# Fitting a minibinder to a molybdopterin-binding domain protein

How can a small helical protein hold on to a surface where acidic side chains lie among nonpolar ones? Charged groups need water or a polar partner, while hydrocarbon favors close, dry contact. That is the problem posed by this site on an oxidoreductase molybdopterin-binding domain-containing protein from Planctomycetaceae. Every structure and binding change described here comes from computation, and none from a laboratory measurement.

Target sequence: MSSSLTICGTIGEPVQLTATELSQLPEAWQVRDLATVVPGREGAAIRLSALLDAFPPTEGATHITLHASRDGFAASLPMEAVRDVGLLVYEQNAAPLTAERGGPFRFLIENAAPCKTAELDACANVKFVDRIEYSRGPGADTR

Starting binder, 63 residues: PDYFRGLDPRSRRSLMIAIANLAYEAGLPPREYMRSPENAAAMERAAERVRREQRERERRRRR

The predicted pose of the binder on its target:
Amino acid sequence: MSSSLTICGTIGEPVQLTATELSQLPEAWQVRDLATVVPGREGAAIRLSALLDAFPPTEGATHITLHASRDGFAASLPMEAVRDVGLLVYEQNAAPLTAERGGPFRFLIENAAPCKTAELDACANVKFVDRIEYSRGPGADTR
Amino acid sequence: PDYFRGLDPRSRRSLMIAIANLAYEAGLPPREYMRSPENAAAMERAAERVRREQRERERRRRR
């Protein structure tokens, strides 16, 4: 039952966060109705910038990597480029995401370019996210 | 001061989230909020609350 997001890499100590804990980050950074910022999407998300501020990397980190460990999938993105447009979906229908809905977490990029056309593209809209990794250069990328 | 001393991982996360909220209300990044001496009283209150909650969970677990 307990689903958690791991934040690891170039961070002081790794952190594991539940959907409940994510929902407790500052309200101004919550997107309680995803459809208002990503048409056609349902659920609640926390802005990536809030995660980066509350659980910051150590000095020199330049990238984040979204891992979907169940699939061996990873997308690595420049941190500064994605921080203001990244959303981490942690809830739908007032509950944590089920696997059927792409849980435990989903990552979305606001206004992503078409898949395979840019670093910040729709291929980096990662389902089944369970781990975010900070690094001092590009991380794993299986796109 | 070491506000995080003695906290288990759950309590550490709780305090980091509390700091994020305090810092937001003050208009500062969390790291800057923690460093400013004028915020020490609020930081200590948050840390004391989290420590109390941790001790209560430990008592319940031992029963």

The binder's first helix runs past target E13, the strand from V15 to L17, and the stretch from E21 to W29, while its second helix meets target D53 and P56. Each mutant is made from, and compared with, the current lead, initially the starting design.

## 1. R12K and R13Q

What is the expected effect of R12K together with R13Q on binding?

Prediction: Much weaker binding. In the first helix, binder R12 forms a salt bridge with target E13. Binder R13 touches target V15, Q16 and E21, hydrogen-bonds to the Q16 backbone and pairs with the charge of E21. The mutant cannot be placed reliably. Lysine shortens one side chain and glutamine neutralizes the other, but their effects cannot be separated.

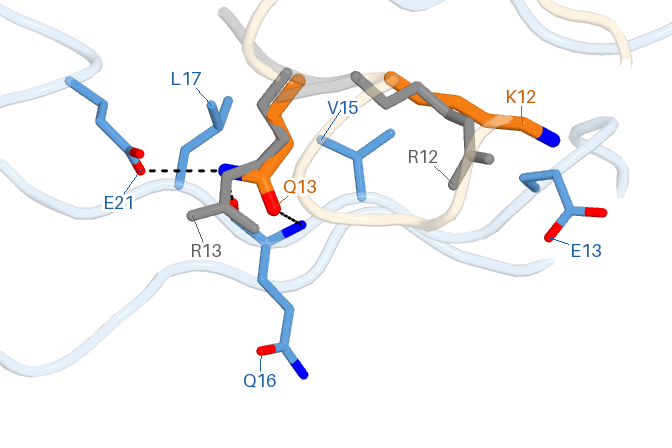
R12K and R13Q beside target E13, V15, Q16, L17 and E21, with old side chains gray, new ones orange and target residues blue. Here and below, any dashes link polar atoms that lie close in one sampled model; some don't hold up in repeat predictions, and the text doesn't count them.

## 2. R13K and I17T

Is the mutant with R13K and I17T a stronger binder?

Prediction: No, far weaker. Binder I17, one helical turn beyond R13, rests against target E21, Q24 and L25, and the mutant has no dependable binding position. Lysine keeps the charge but lacks arginine's broad hydrogen-bonding tip, while threonine is smaller and more polar than isoleucine. Either replacement could be responsible.

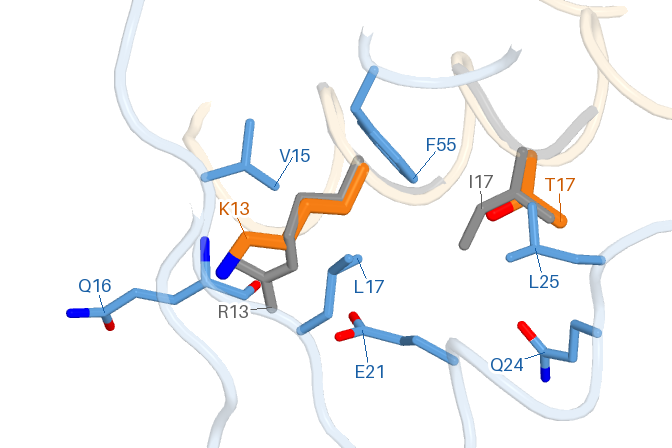
R13K and I17T, overlaid on the earlier pose, near target Q16, E21, Q24 and L25.

## 3. P30R

How does P30R stack up against the current lead on binding?

Prediction: Behind it. Binder P30, in the second helix, lies against target D53. Arginine might in principle pair with that acid, but the model finds no convincing arrangement. A long, flexible side chain may fit poorly where a compact ring sits.

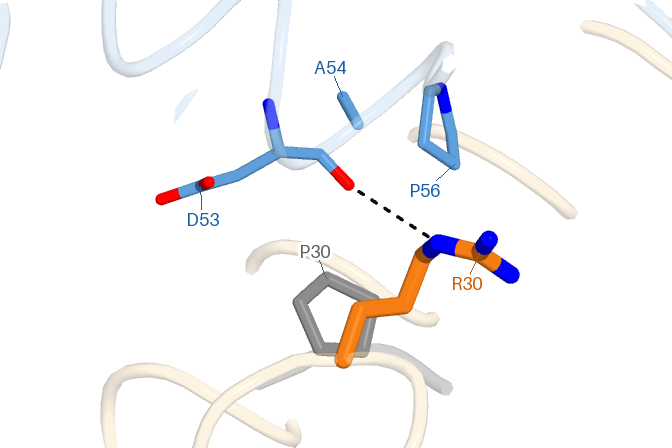
P30R near target D53, A54 and P56.

## 4. Y24V

What should Y24V do to binding?

Prediction: Strengthen it greatly. In the first helix, binder Y24 touches target P26, A28 and W29, whereas valine touches only P26 and W29. New contacts appear elsewhere: binder M16 reaches target A54, and binder A20 and P30 both reach target W29. Removing the bulky ring probably lets the helices settle closer. This mutant becomes the current lead.

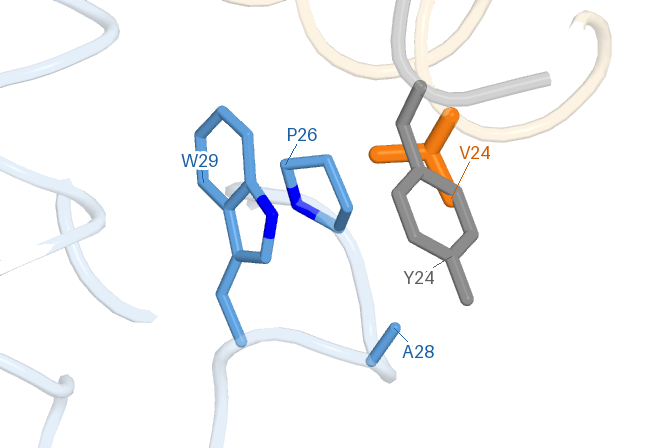
Y24V beside target P26, A28 and W29.

## 5. I17V

Does I17V make a stronger binder?

Prediction: No, a much weaker one. Binder I17 meets target E21, Q24 and L25, and with valine the placement of the binder becomes uncertain. Valine is also nonpolar and branched but one carbon shorter, which suggests that isoleucine's extra reach matters.

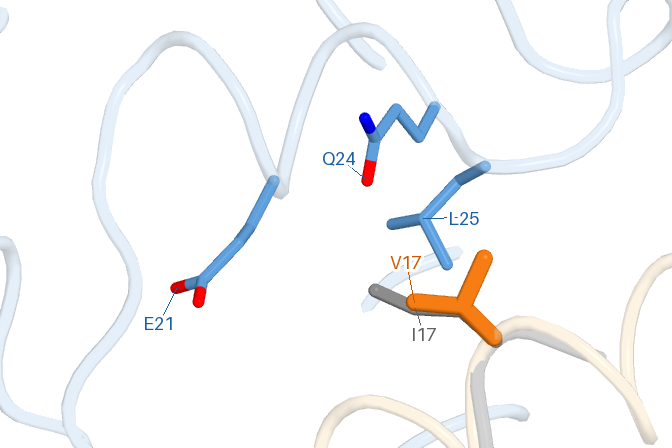
I17V beside target E21, Q24 and L25.

## 6. V24H

Where does V24H stand relative to the current lead?

Prediction: Behind it. Histidine still touches target P26 and W29, as valine does. However, binder M16 loses target A54, binder A20 loses W29, and binder R13 loses V15. A larger, more polar ring seems to prop the helix away, partly undoing the fit gained with valine.

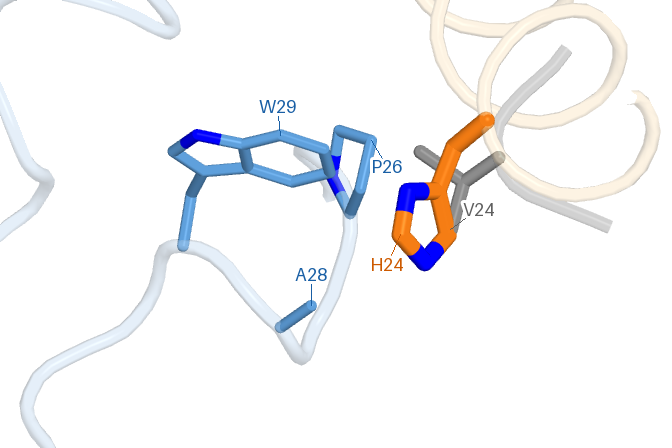
V24H beside target P26, A28 and W29.

## 7. A20T

What effect is A20T expected to have on binding?

Prediction: A large loss. The methyl group of binder A20, in the first helix, nestles against target P26 and W29. With threonine, no trustworthy complex emerges. Its branch and hydroxyl may be too much for a snug, nonpolar space.

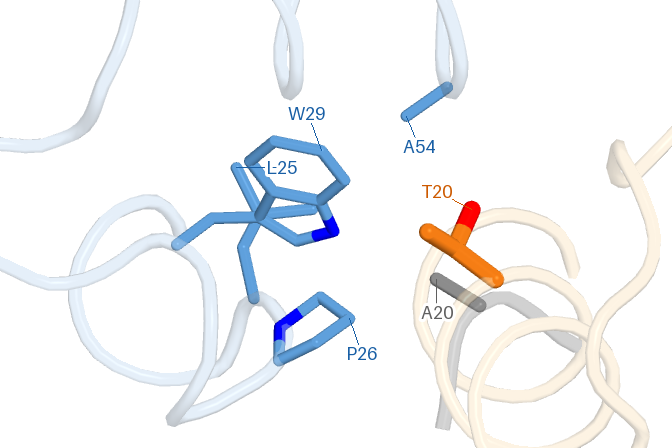
A20T among target L25, P26, W29 and A54.

## 8. R13H

Does the R13H mutant bind more tightly?

Prediction: No, far less tightly. In the current lead, binder R13 lies along target V15, Q16, L17 and E21, keeping its backbone hydrogen bond and salt bridge. The histidine mutant has no well-defined pose. Short and mostly uncharged, histidine probably cannot reproduce those polar links, and it offers little nonpolar surface in exchange.

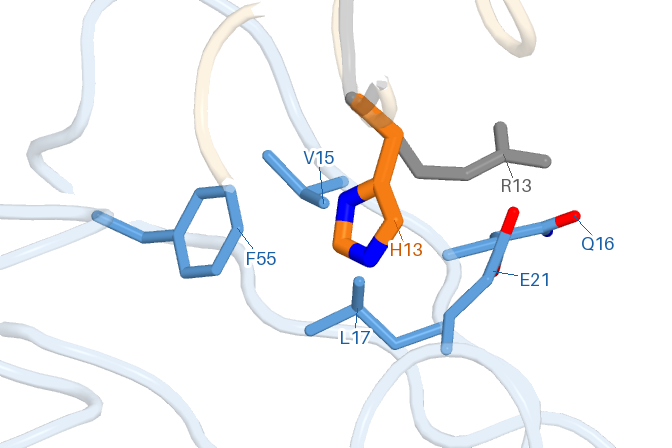
R13H, overlaid on the earlier pose, near target V15, Q16, L17, E21 and F55.

## 9. A20G

How does A20G compare with the current lead on binding?

Prediction: Far behind it. Glycine removes the methyl group that touches target P26 and W29, and the binder is no longer placed with confidence. It may leave a gap, and its flexibility may loosen the helix. Being small is apparently not enough here.

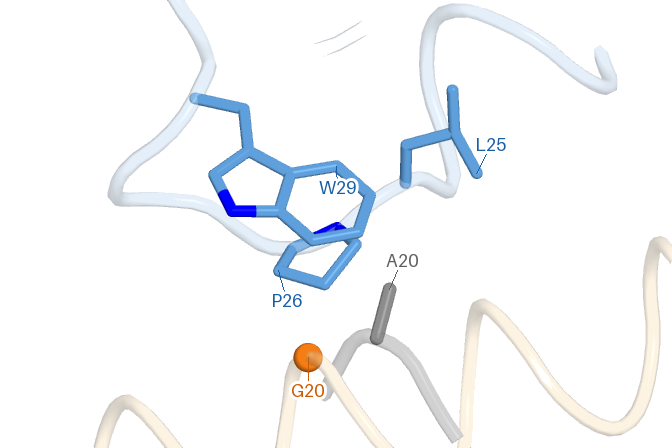
A20G beside target L25, P26 and W29.

## 10. A20N

What is the likely effect of A20N on binding?

Prediction: A steep drop. Asparagine puts a polar amide where alanine meets target P26 and W29, and again no reliable pose results. Together with threonine and glycine, this suggests a space that suits a methyl group, with little tolerance in either direction.

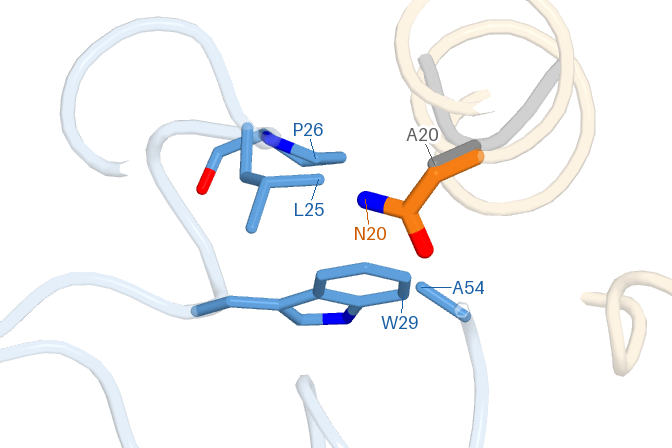
A20N, overlaid on the earlier pose, among target L25, P26, W29 and A54.

## 11. P1Q and N21H

Is the mutant with P1Q and N21H a stronger binder?

Prediction: Yes, stronger. Binder position 1, in the terminal loop, has no lasting target contact as proline or glutamine. In the first helix, H21 does what N21 does, hydrogen-bonding to the backbone of target Q24 and touching P26. The ring might cover that proline better, but the contacts do not explain the gain, and neither replacement is tested alone. Both pass into the current lead.

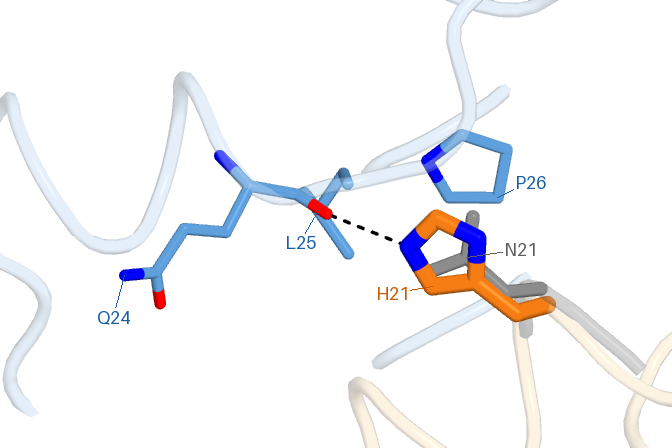
N21H beside target Q24, L25 and P26.

## 12. I17V in the new background

How does I17V measure up against the current lead, which now carries Q1 and H21?

Prediction: Far behind it. This time the mutant can be placed: valine keeps target Q24 and L25 but loses the contact that isoleucine makes with E21. That supports the inference that position 17 needs enough length to span this patch.

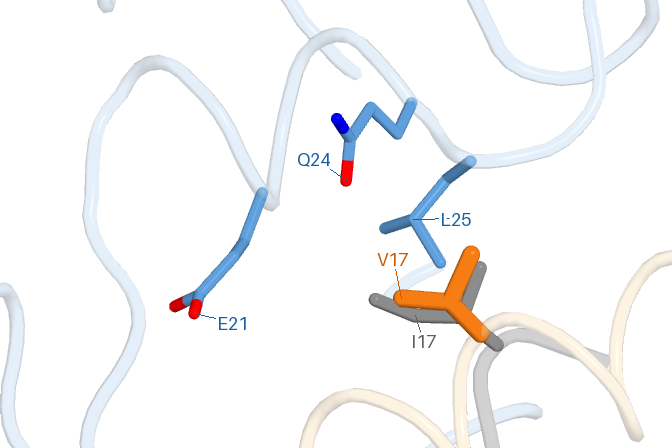
I17V next to target E21, Q24 and L25.

## 13. V24I

What change in binding is expected from V24I?

Prediction: A decrease. Isoleucine touches target P26 and W29 just as valine does, so the contacts give no clear explanation. Since both residues are nonpolar, size is a plausible cause: even one extra carbon may hinder a close approach.

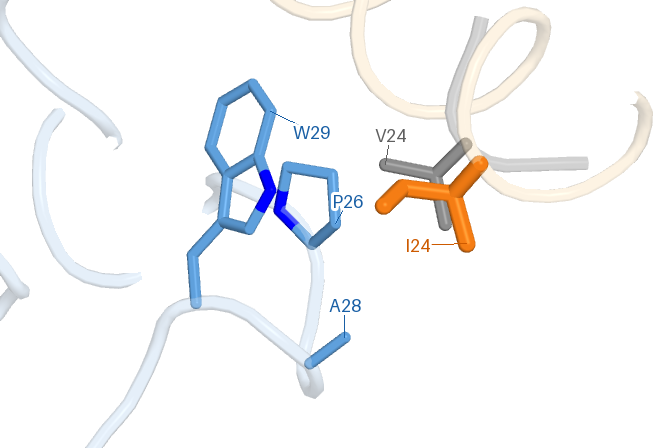
V24I beside target P26, A28 and W29.

## 14. D8N and V24Y

Do D8N and V24Y together make a stronger binder?

Prediction: No, a weaker one. Binder position 8, in a loop, makes no steady target contact either way. Tyrosine at 24 keeps target P26 but trades W29 for A28, and binder P30 also loses W29, although binder R31 gains a hydrogen bond to the backbone of target P57. The earlier comparison of tyrosine and valine points toward V24Y, but D8N may contribute.

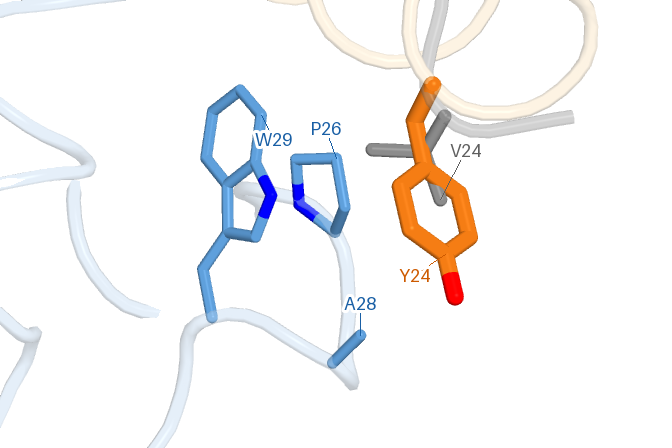
V24Y beside target P26, A28 and W29.

## 15. I17K and P30I

How does the mutant with I17K and P30I fare against the current lead?

Prediction: Far behind it. Binder I17 contacts target E21, Q24 and L25, and binder P30 contacts W29 and D53. The mutant yields no credible docking arrangement. Lysine brings charge to a position already sensitive to change, making it the likelier cause, though P30I is not tested separately.

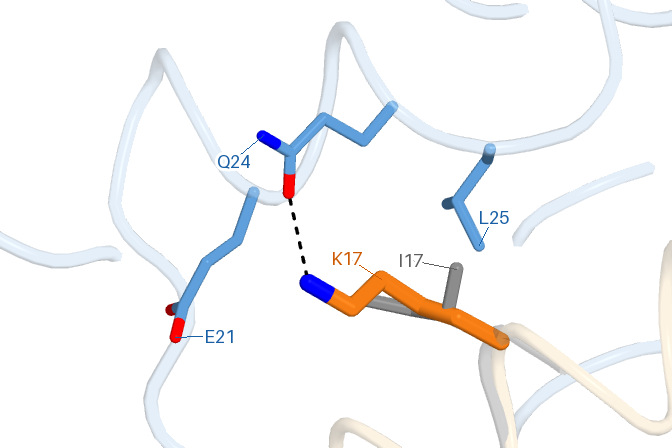
I17K beside target E21, Q24 and L25.

## 16. R13I

What is R13I expected to do to binding?

Prediction: Enhance it. Isoleucine gives up arginine's salt bridge with target E21, its hydrogen bond to the Q16 backbone, and its contacts with V15 and Q16. It still touches L17 and E21 and newly reaches F55. Burying hydrocarbon against leucine and phenylalanine plausibly outweighs polar links that compete with water, a trade that polar histidine is less able to make. This mutant becomes the current lead.

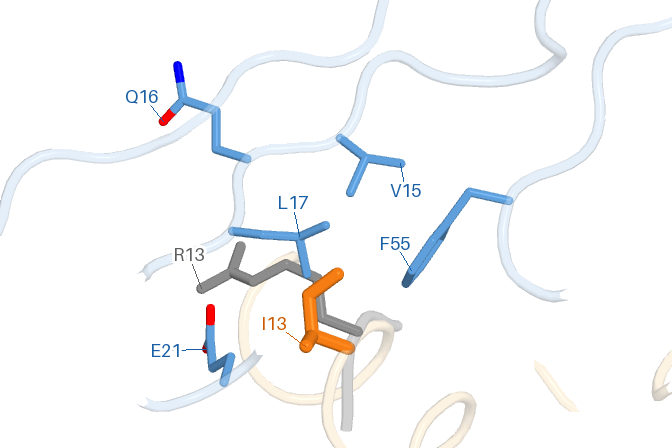
R13I among target V15, Q16, L17, E21 and F55.

## 17. M16R

Is M16R a stronger binder?

Prediction: No, it binds about as well. In the first helix, binder M16 touches target A54 and F55, while arginine retains only F55. Its hydrocarbon stem may stand in for methionine while the charged tip stays in water. The current lead keeps M16.

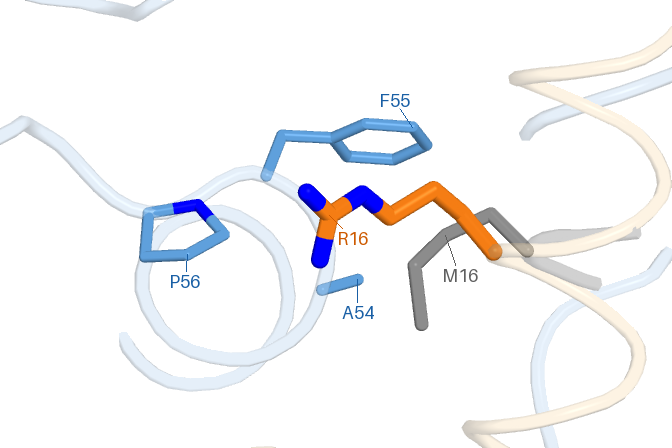
M16R beside target A54, F55 and P56.

## 18. P30V

How does P30V stack up against the current lead?

Prediction: Roughly level. Valine preserves proline's contacts with target W29 and D53 and adds a hydrogen bond from its backbone to D53, something proline's ring nitrogen cannot donate. The bond brings no clear gain, perhaps because proline's rigidity is lost. The current lead keeps P30.

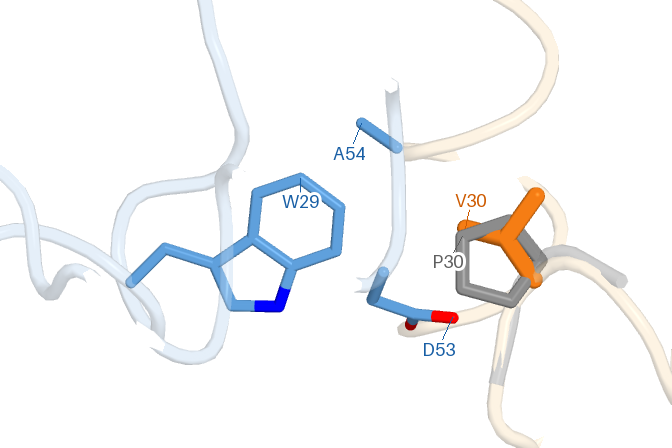
P30V beside target W29, D53 and A54.

## 19. R12N and I17Y

What is the expected effect of R12N combined with I17Y?

Prediction: Much weaker binding. In the current lead, binder R12 pairs with target E13 and binder I17 rests on E21 and Q24. The mutant has no dependable pose. Asparagine cannot form the salt bridge, and tyrosine may crowd the interface, but their shares of the loss are unknown.

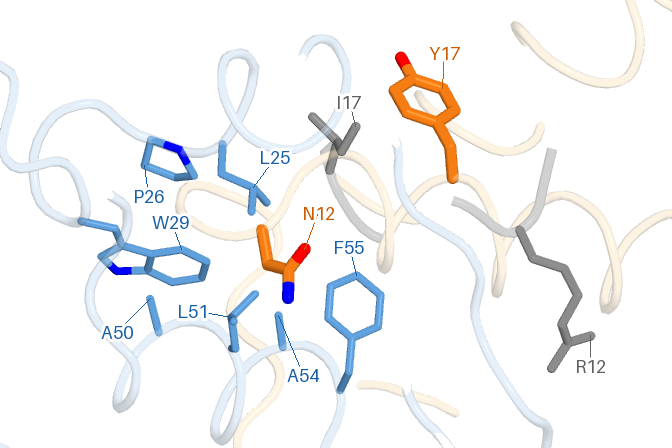
R12N and I17Y, overlaid on the earlier pose, with target L25, P26, W29, A54 and F55.

## The resulting design

The best design overall comes from mutant 16 and carries P1Q, R13I, N21H and Y24V. It is predicted to bind far better than the starting design, with a confidently modelled interface.

Final sequence: QDYFRGLDPRSRISLMIAIAHLAVEAGLPPREYMRSPENAAAMERAAERVRREQRERERRRRR

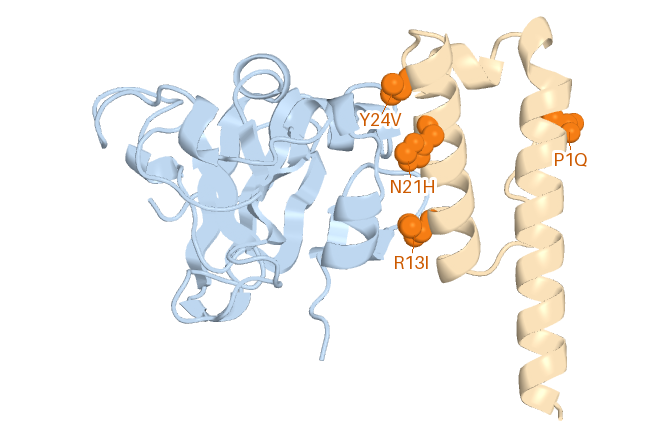
The whole final complex, with the target pale blue, the binder pale orange and side chains that differ from the start shown as orange spheres.

## What does this target want from a binder?

The predictions favor a closely fitted, largely nonpolar face on the first helix. Binder I13 meets target L17, E21 and F55, and does better than arginine despite losing the salt bridge. I17 supplies the length to span target E21 and Q24. A20 and V24 provide small nonpolar side chains against target P26 and W29.

Polar contacts accompany this core. Binder R12 pairs with target E13, though it is never changed alone, and H21 hydrogen-bonds to the Q24 backbone, a bond that asparagine also makes. Position 16 accepts methionine or arginine against target F55, and position 30 accepts compact proline or valine against W29 and D53.

The predictions disfavor histidine at 13, shortening I17, exchanging A20 for glycine or a larger polar residue, enlarging V24, and arginine at 30. Despite the acids on this surface, the modelled gains that can be traced to a single replacement both come from well-sized nonpolar side chains.